Nanobody design against a Bacteroidota GIY-YIG nuclease family protein

The target is a protein from Bacteroidota, or possibly one domain of it, belonging to the GIY-YIG family of DNA-cutting enzymes.

Target sequence: MPCFTYILFSTRLNLFYVGVTNNIEKRLIEHNKFASCFTSTGVPWTLLWSTSKTDRKSAERLESRLKNLTRKRKIEFMIKYKDGISQELSIKILNQLM

The binder is a nanobody (VHH), numbered sequentially along its chain rather than by an antibody scheme.

Starting sequence: QVQLQESGGGLVQAGGSLRLSCAASGTILSGYYSGWYRQAPGKEREFVATIFPRDITNYADSVKGRFTISRDNAKNTVYLQMNSLKPEDTAVYYCAVGGDLINDWDYWGQGTQVTVSS

Backbone model:
């Protein structure tokens, strides 16, 4: 069953979130519904980047790697692997963060 | 290496006030978000307050209106002003600093005891 590693961005907080899910659309809705008191401060969260992996372990390994990158290296990673960039707004945000 | 040092804890009567400080070394707090957690004996560590860049704040419901988180970038220090203290606020208070990922705390202090007597 495929699993996704994904990166969200909050313009309000100027912060990223990195996670793993088997359903990105549902997970993004959950992030934006104020379900967690901690992350609700950053709403709206925008999906910047995602990739599918064959299993959860592979997705979690990428998640851990991405969490350990500096801010600059996270941005460079998403630009390097641009097939994962989700939408036009995501490109605009990444260009502004460069 | 990054180190966080809490201070300002102690014994205080109910209704009183304390101001906790968390001085950071080895990093610059202004580019990061900071927060306070607390842990009472036999209980899980719980969220108290967070301050983000541009001074956006978030508080646990149990402390809203009584506690204020703030930051002094020149002193590289985050504060927790605690007013109208109650016995249930008794706990070890920990400061924490996060980087560019929300809900992912990079560094923790060793904690400072706050005891509120009735």
């Amino acid at each position: 069953m495929p699993c996704f590693t994904y990166i969200l961005f909050s313009t309000r907080l100027n912060l990223f979130y990195v996670g793993v899910t088997n359903n990105i659309e549902k997970r993004l809705i959950e992030h934006n519904k104020f379900a967690s008191c901690f992350t609700s401060t950053g709403v709206p969260w925008t999906l910047l980047w995602s990739t599918s992996k064959t299993d959860r372990k592979s997705a979690e390994r990428l998640e851990s790697r991405l969490k350990n990158l500096t801010r600059k290296r996270k941005i460079e990673f998403m630009i390097k692997y641009k097939d994962g960039i989700s939408q036009e707004l995501s490109i605009k945000i990444l260009n502004q963060l460069m | 290496q990054v180190q966080l040092q809490e201070s300002g804890g102690g014994l205080v009567q109910a209704g009183g006030s304390l101001r906790l400080s968390c001085a950071a070394s080895g990093t610059i707090l202004s580019g990061y978000y900071s927060g306070w957690y607390r842990q009472a004996p036999g209980k899980e560590r719980e969220f108290v307050a967070t301050i983000f860049p541009r001074d956006i704040t978030n508080y646990a419901d149990s402390v809203k209106g009584r506690f204020t988180i703030s930051r002094d970038n020149a002193k590289n220090t985050v504060y927790l002003q605690m007013n109208s203290l109650k016995p249930e606020d008794t706990a070890v208070y920990y400061c924490a600093v996060g980087g560019d990922l929300i809900n992912d705390w990079d560094y923790w202090g060793q904690g400072t005891q706050v005891t509120v007597s009735s």

The site on the target comprises a strand from N14 to V18, a helical stretch from F38 to T41, and the basic helix residues K67, R71 and K74, bordered by loop residues such as R12, L13, C37 and W45. The binder's CDR2 lies over L13 and T41, its CDR3 runs along the strand, and several of its side chains surround F38.

Every structure here, and every gain, loss or lack of change, is a computational estimate rather than a measurement. Each candidate is made from and compared with the parent sequence, meaning the best design up to that point.

Candidate 1. D100L+L101M changes neighboring CDR3 residues. The binder's D100 forms a salt bridge with target K74, touches F16 and R71, and shares a backbone hydrogen bond with F16, while L101 rests against F16, K67 and K74. Predicted binding is weaker, and the starting design remains the parent. The candidate cannot be placed reliably on the target. Removing an acid from a basic patch is a plausible cause, but the two replacements cannot be separated.

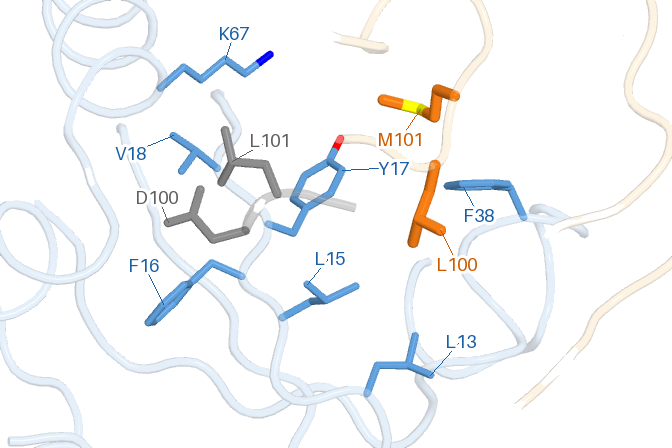
D100L+L101M laid onto the parent's pose near target L15, F16 and K67, with old side chains in gray, new ones in orange and target residues in blue. Each close-up shows one of several predicted models, with close polar atoms joined by dashes; a bond that most other predictions lack is treated as absent in the text.

Candidate 2. D100N turns the carboxylate that pairs with target K74 into a neutral amide of nearly the same shape. The replacement is computed to be unfavorable and is dropped. No dependable binding geometry emerges. Since size hardly changes, the negative charge probably matters here, between target R71 and K74.

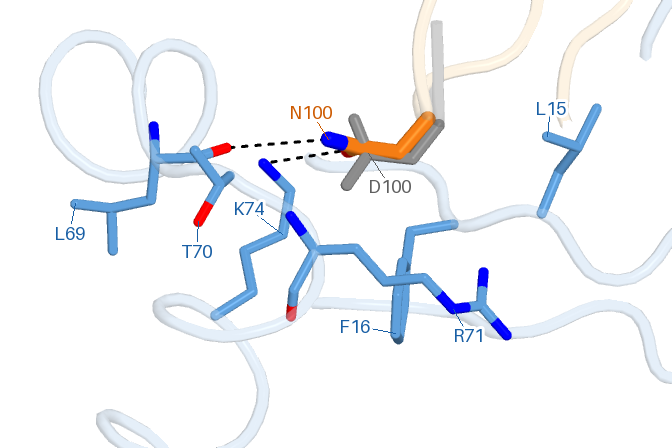
D100N with target F16, R71 and K74.

Candidate 3. L101D puts an acid in place of the leucine that touches target F16, K67 and K74. This gives weaker predicted binding, so the leucine stays. The complex is too uncertain for contacts to be assigned. Although lysines are close by, the position seems to need a nonpolar group against the F16 ring and the lysines' hydrocarbon stems, where burying a charge would be costly.

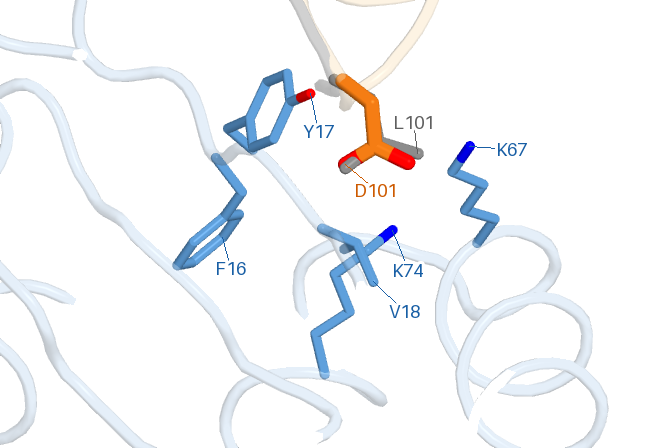
L101D with target F16, K67 and K74.

Candidate 4. D100E keeps the charge that pairs with target K74 and lengthens the side chain by a methylene. It is computed to be unfavorable, and the parent sequence is unchanged. The model does not settle on a clear placement. Charge alone is evidently insufficient: with the backbone tied to target F16, aspartate may have just the reach that K74 requires.

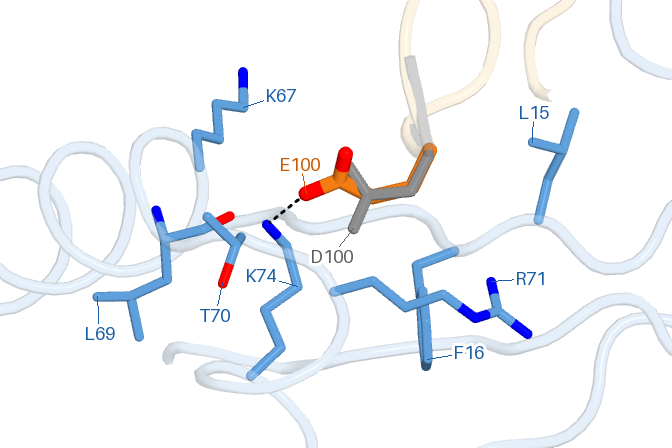
D100E with target F16, R71 and K74.

Candidate 5. N58Y+N103D alters CDR2 and CDR3. The binder's N58 hydrogen-bonds to target T41 and the backbone of C37, and N103 touches F38. Predicted binding is stronger, and both replacements enter the parent sequence. Y58 trades the hydrogen bonds for nonpolar contact with C37, F38 and T41, while D103 still touches F38. The ring may cover this patch better, and the added acid may suit a basic target, but neither is tested alone.

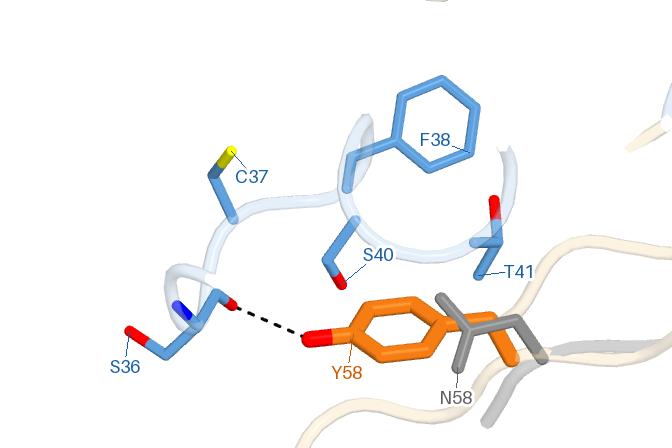
N58Y with target C37, F38 and T41.

Candidate 6. Y58L+L101F replaces the tyrosine lying over target C37, F38 and T41 and enlarges the leucine beside F16, K67 and K74. The pair is computed to be strongly unfavorable and is discarded. No trustworthy complex is obtained. Leucine may cover less of the surface that tyrosine did, or phenylalanine may crowd the space next to F16; either or both could be responsible.

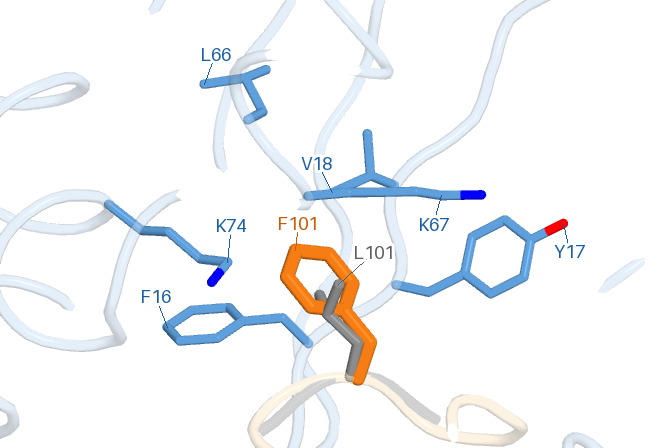
L101F with target F16, V18, K67 and K74.

Candidate 7. D103P substitutes proline for the CDR3 aspartate that touches target F38. Predicted binding is about the same, and the parent keeps D103. However, the nanobody adopts a different pose, with P103 against target Y81. Proline restricts the backbone and may reshape the loop, so this tie does not show that the original interface tolerates it.

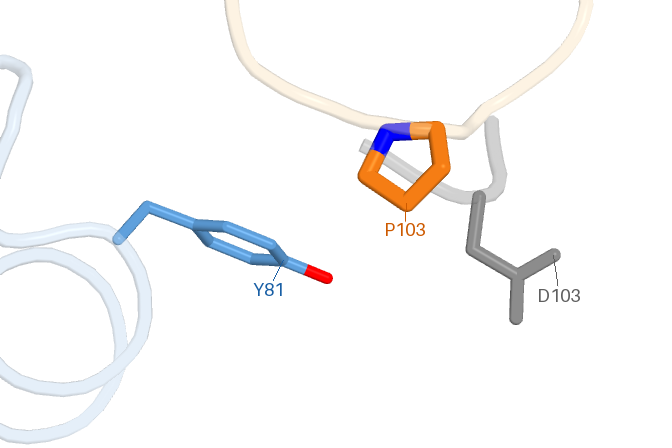
D103P with target Y81, the parent binder laid onto the new pose.

Candidate 8. T50I changes a small, partly polar CDR2 residue that touches target F38. The replacement is computed to be favorable and is carried forward. I50 stays against F38, and the binder's F47 gains contact with target C37, while the binder's F52 and D100 lose their packing against F38 and F16, respectively. Isoleucine keeps threonine's branched shape without its hydroxyl, probably making a better nonpolar seat for the F38 ring.

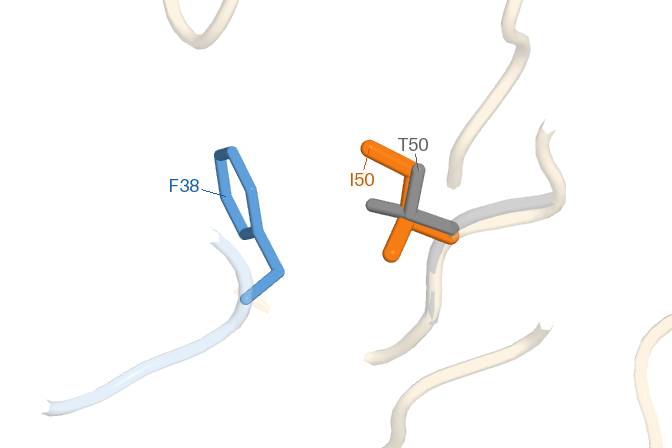
T50I with target F38.

Candidate 9. L101V shortens the side chain that meets target F16, K67 and K74. Predicted binding strengthens, and V101 joins the parent sequence. Valine keeps F16 and K74, gives up K67 and reaches V18. Elsewhere in the binder, D100 regains its packing against F16, D104 now touches K67, and F47 loses C37. A compact side chain branched at the beta carbon favors an extended backbone, which may seat CDR3 more snugly along the target strand.

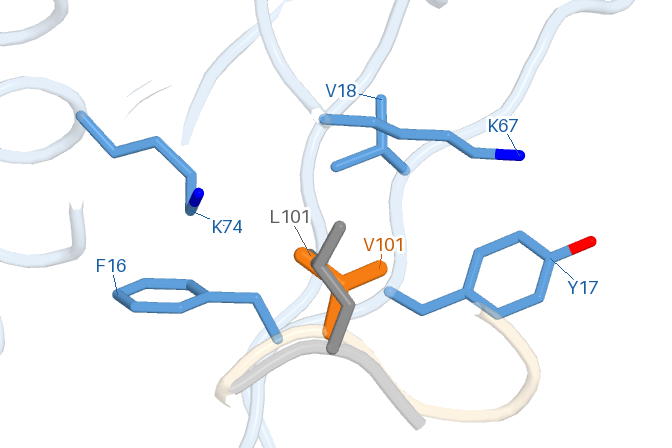
L101V with target F16, V18, K67 and K74.

Candidate 10. P53I+D106K changes a CDR2 and a CDR3 residue, neither of which has a persistent contact with the target. Together they are computed to be favorable, and both are kept. I53 lies against target L13, and K106 hydrogen-bonds to the backbone of K67. Each appears to extend an edge of the interface, one through nonpolar contact and the other through a long side chain that can reach a carbonyl. Their separate contributions are unknown.

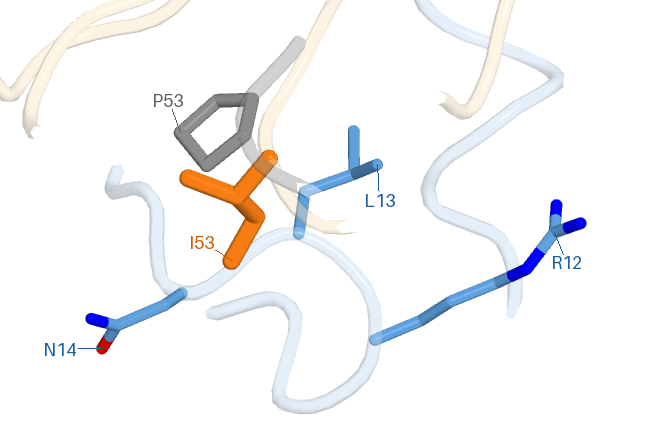
P53I with target R12, L13 and N14.

Candidate 11. I102S+D103L alters the middle of CDR3. The binder's I102 sits among target L15, Y17, F38, T39 and W45 and shares a backbone hydrogen bond with F16, while D103 touches F38. Predicted binding is much weaker, and the pair is rejected. The nanobody no longer has a well-defined position. A small, polar serine would leave that largely hydrophobic pocket unfilled, which is the likelier cause, though D103L may contribute.

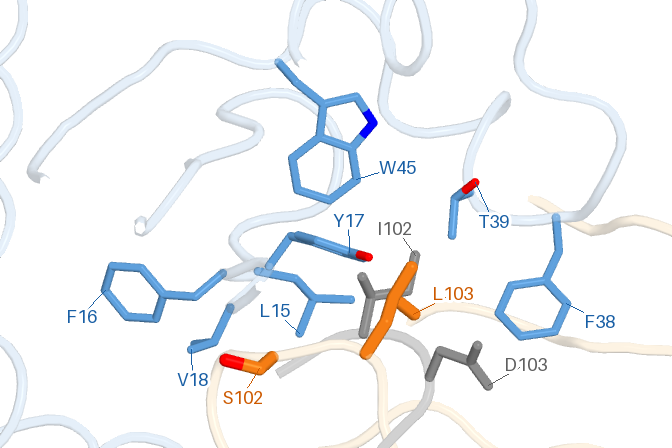
I102S+D103L laid onto the parent's pose near target L15, Y17, F38, T39 and W45.

Candidate 12. I50H brings an imidazole ring to the position where isoleucine meets target F38. It is computed to be strongly unfavorable, so I50 remains. H50 still touches F38, but the binder's F47 and Y58 both lose contact with that residue. The bulkier, more polar histidine appears to disrupt the cluster around F38, at a cost that its own contact does not repay.

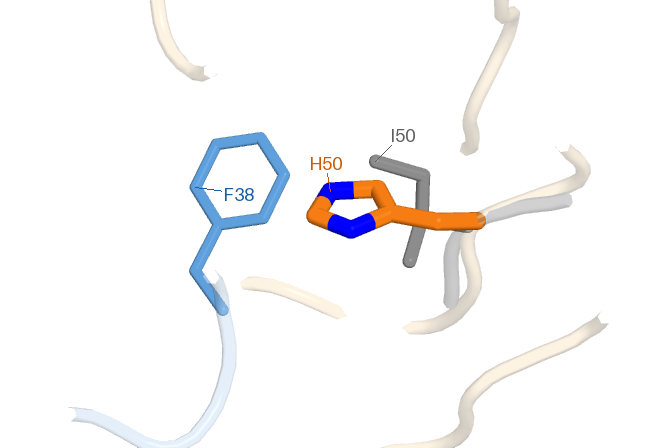
I50H with target F38.

Candidate 13. Y58H swaps the tyrosine over target C37, F38 and T41 for a smaller ring. Predicted binding is essentially unchanged, and the parent retains tyrosine. H58 touches C37 and F38 and hydrogen-bonds to the C37 backbone, but no longer reaches T41. The new bond may offset the lost surface. Unlike position 50, this spot offers histidine a polar partner.

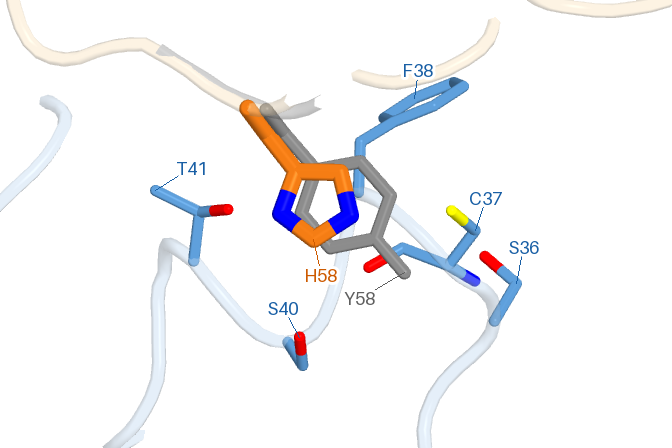
Y58H with target C37, F38 and T41.

Candidate 14. Y58S+D100Q removes the ring covering target C37, F38 and T41 and neutralizes the aspartate paired with K74. The combination is computed to be unfavorable and is not adopted. S58 touches only F38. Q100 keeps the backbone bond with F16 and hydrogen-bonds to R71, but the salt bridge is gone, as is the contact between the binder's V101 and K74. Reduced coverage and lost charge pairing could each explain the decline.

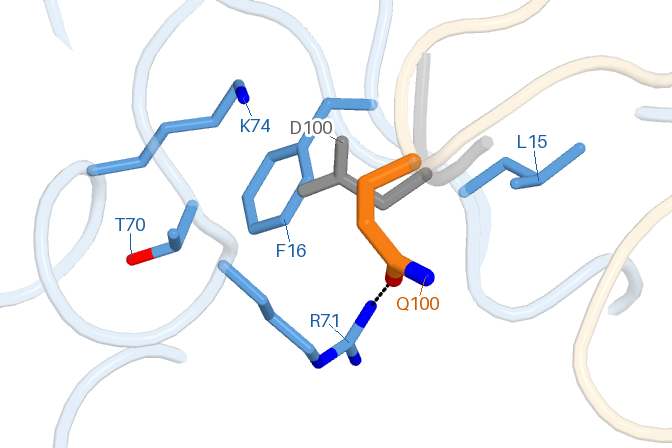
D100Q with target F16, R71 and K74.

Candidate 15. D104G removes the CDR3 side chain that touches target K67. Predicted binding falls sharply, and the parent sequence stands. The model yields no reliable arrangement of the two proteins. That modest contact hardly explains so large a drop. Glycine may loosen the loop, and an acid near the basic helix may provide longer-range attraction.

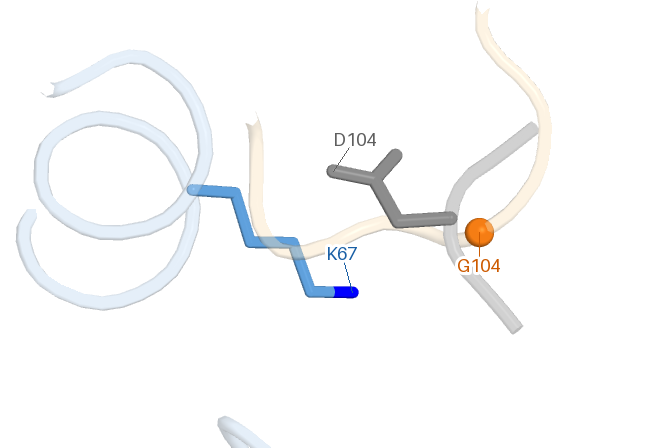
D104G laid onto the parent's pose beside target K67.

Candidate 16. F52R replaces the CDR2 phenylalanine that rests on target L13, L15 and T41. This is computed to be strongly unfavorable, and F52 is retained. The binder's placement becomes uncertain. Arginine probably fails to reproduce the ring's fit against the leucines, and it brings positive charge to a mostly nonpolar patch.

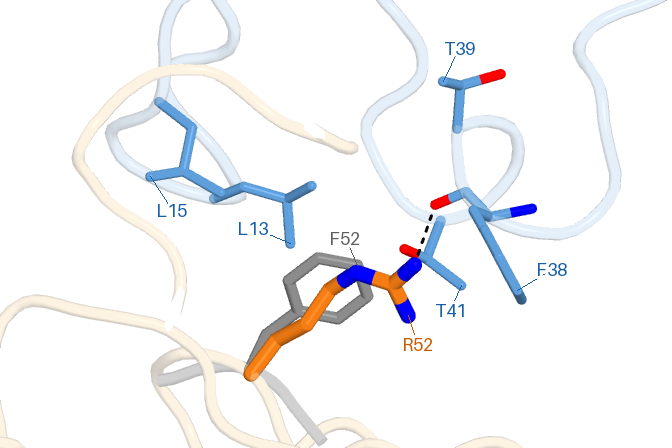
F52R with target L13, L15 and T41.

Candidate 17. D100N+D103N converts two CDR3 acids to amides: D100, the partner of target K74, and D103, which touches F38. Predicted binding is weaker, so both aspartates stay. N100 keeps its contacts with F16 and R71 and hydrogen-bonds to K74 and the L69 backbone, and N103 still touches F38. The binder's K106 gains a hydrogen bond to target N68, while V101 loses K74. As candidate 2 suggests, neutral hydrogen bonds seem a poor substitute for the salt bridge, though D103N may share the cost.

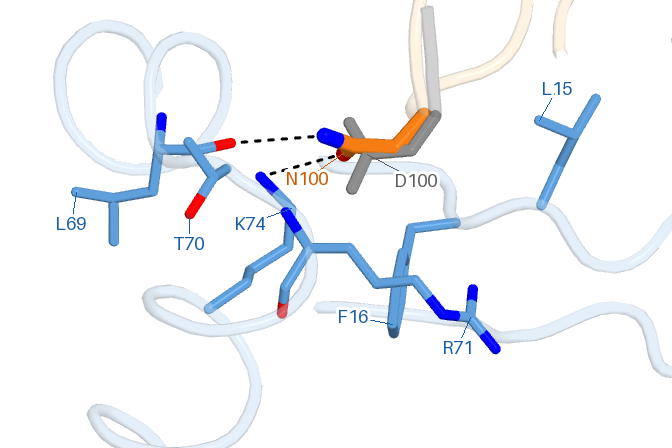
D100N with target F16, L69, R71 and K74.

Candidate 18. F52R+D100F replaces the ring over target L13, L15 and T41 and puts an aromatic residue where aspartate pairs with K74. Predicted binding is far weaker, and the parent sequence is kept. No credible complex results. F52R alone produces a large drop in candidate 16, so little can be concluded about D100F, although it necessarily removes the salt bridge.

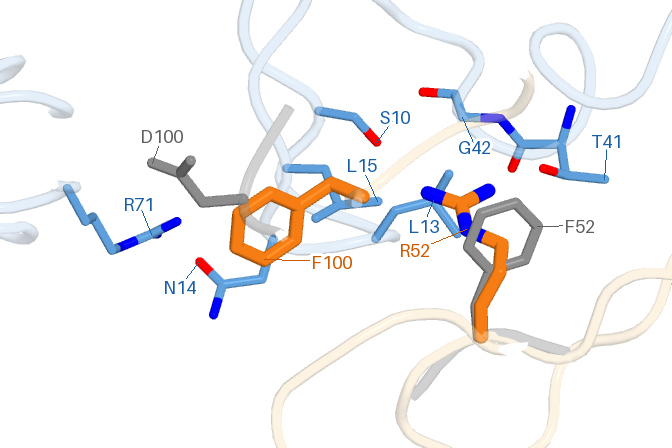
F52R+D100F laid onto the parent's pose near target L13, L15, T41 and R71.

The best design overall is candidate 10, which carries T50I+P53I+N58Y+L101V+N103D+D106K. Its predicted binding is much stronger than that of the starting design, and its interface is modelled with confidence.

Final sequence: QVQLQESGGGLVQAGGSLRLSCAASGTILSGYYSGWYRQAPGKEREFVAIIFIRDITYYADSVKGRFTISRDNAKNTVYLQMNSLKPEDTAVYYCAVGGDVIDDWKYWGQGTQVTVSS

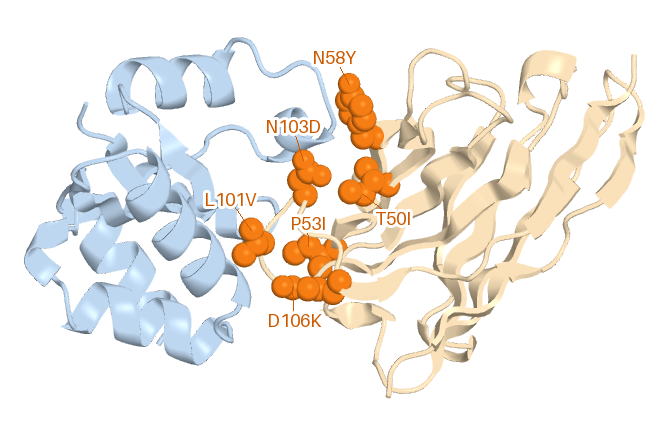
The whole final complex, with the target in pale blue, the binder in pale orange and side chains that differ from the start as orange spheres.

The predictions favor a binder whose CDR3 pairs with the target backbone at F16 through positions 100 and 102. Position 100 is best served by aspartate, short and charged, facing target K74. Position 101 prefers a compact nonpolar residue, with valine against F16, Y17 and V18. I102 fills the pocket formed by L15, Y17, F38, T39 and W45, though it is only changed together with its neighbor. D104, beside K67, is also worth preserving.

Around target F38, the predictions favor a branched hydrophobic residue at binder position 50, alongside F47 and a ring at 58, where tyrosine and histidine do about equally well. The L13 and L15 patch suits phenylalanine at 52. I53, D103 and K106 belong to favorable pairs, but their individual value is unresolved.

The changes to avoid, on these predictions, are neutralizing or lengthening D100, placing an acid at 101, histidine at 50 or arginine at 52, and reducing D104 to glycine. Serine at 58 or 102 and a larger side chain at 101 also warrant caution, although that evidence comes only from combined replacements.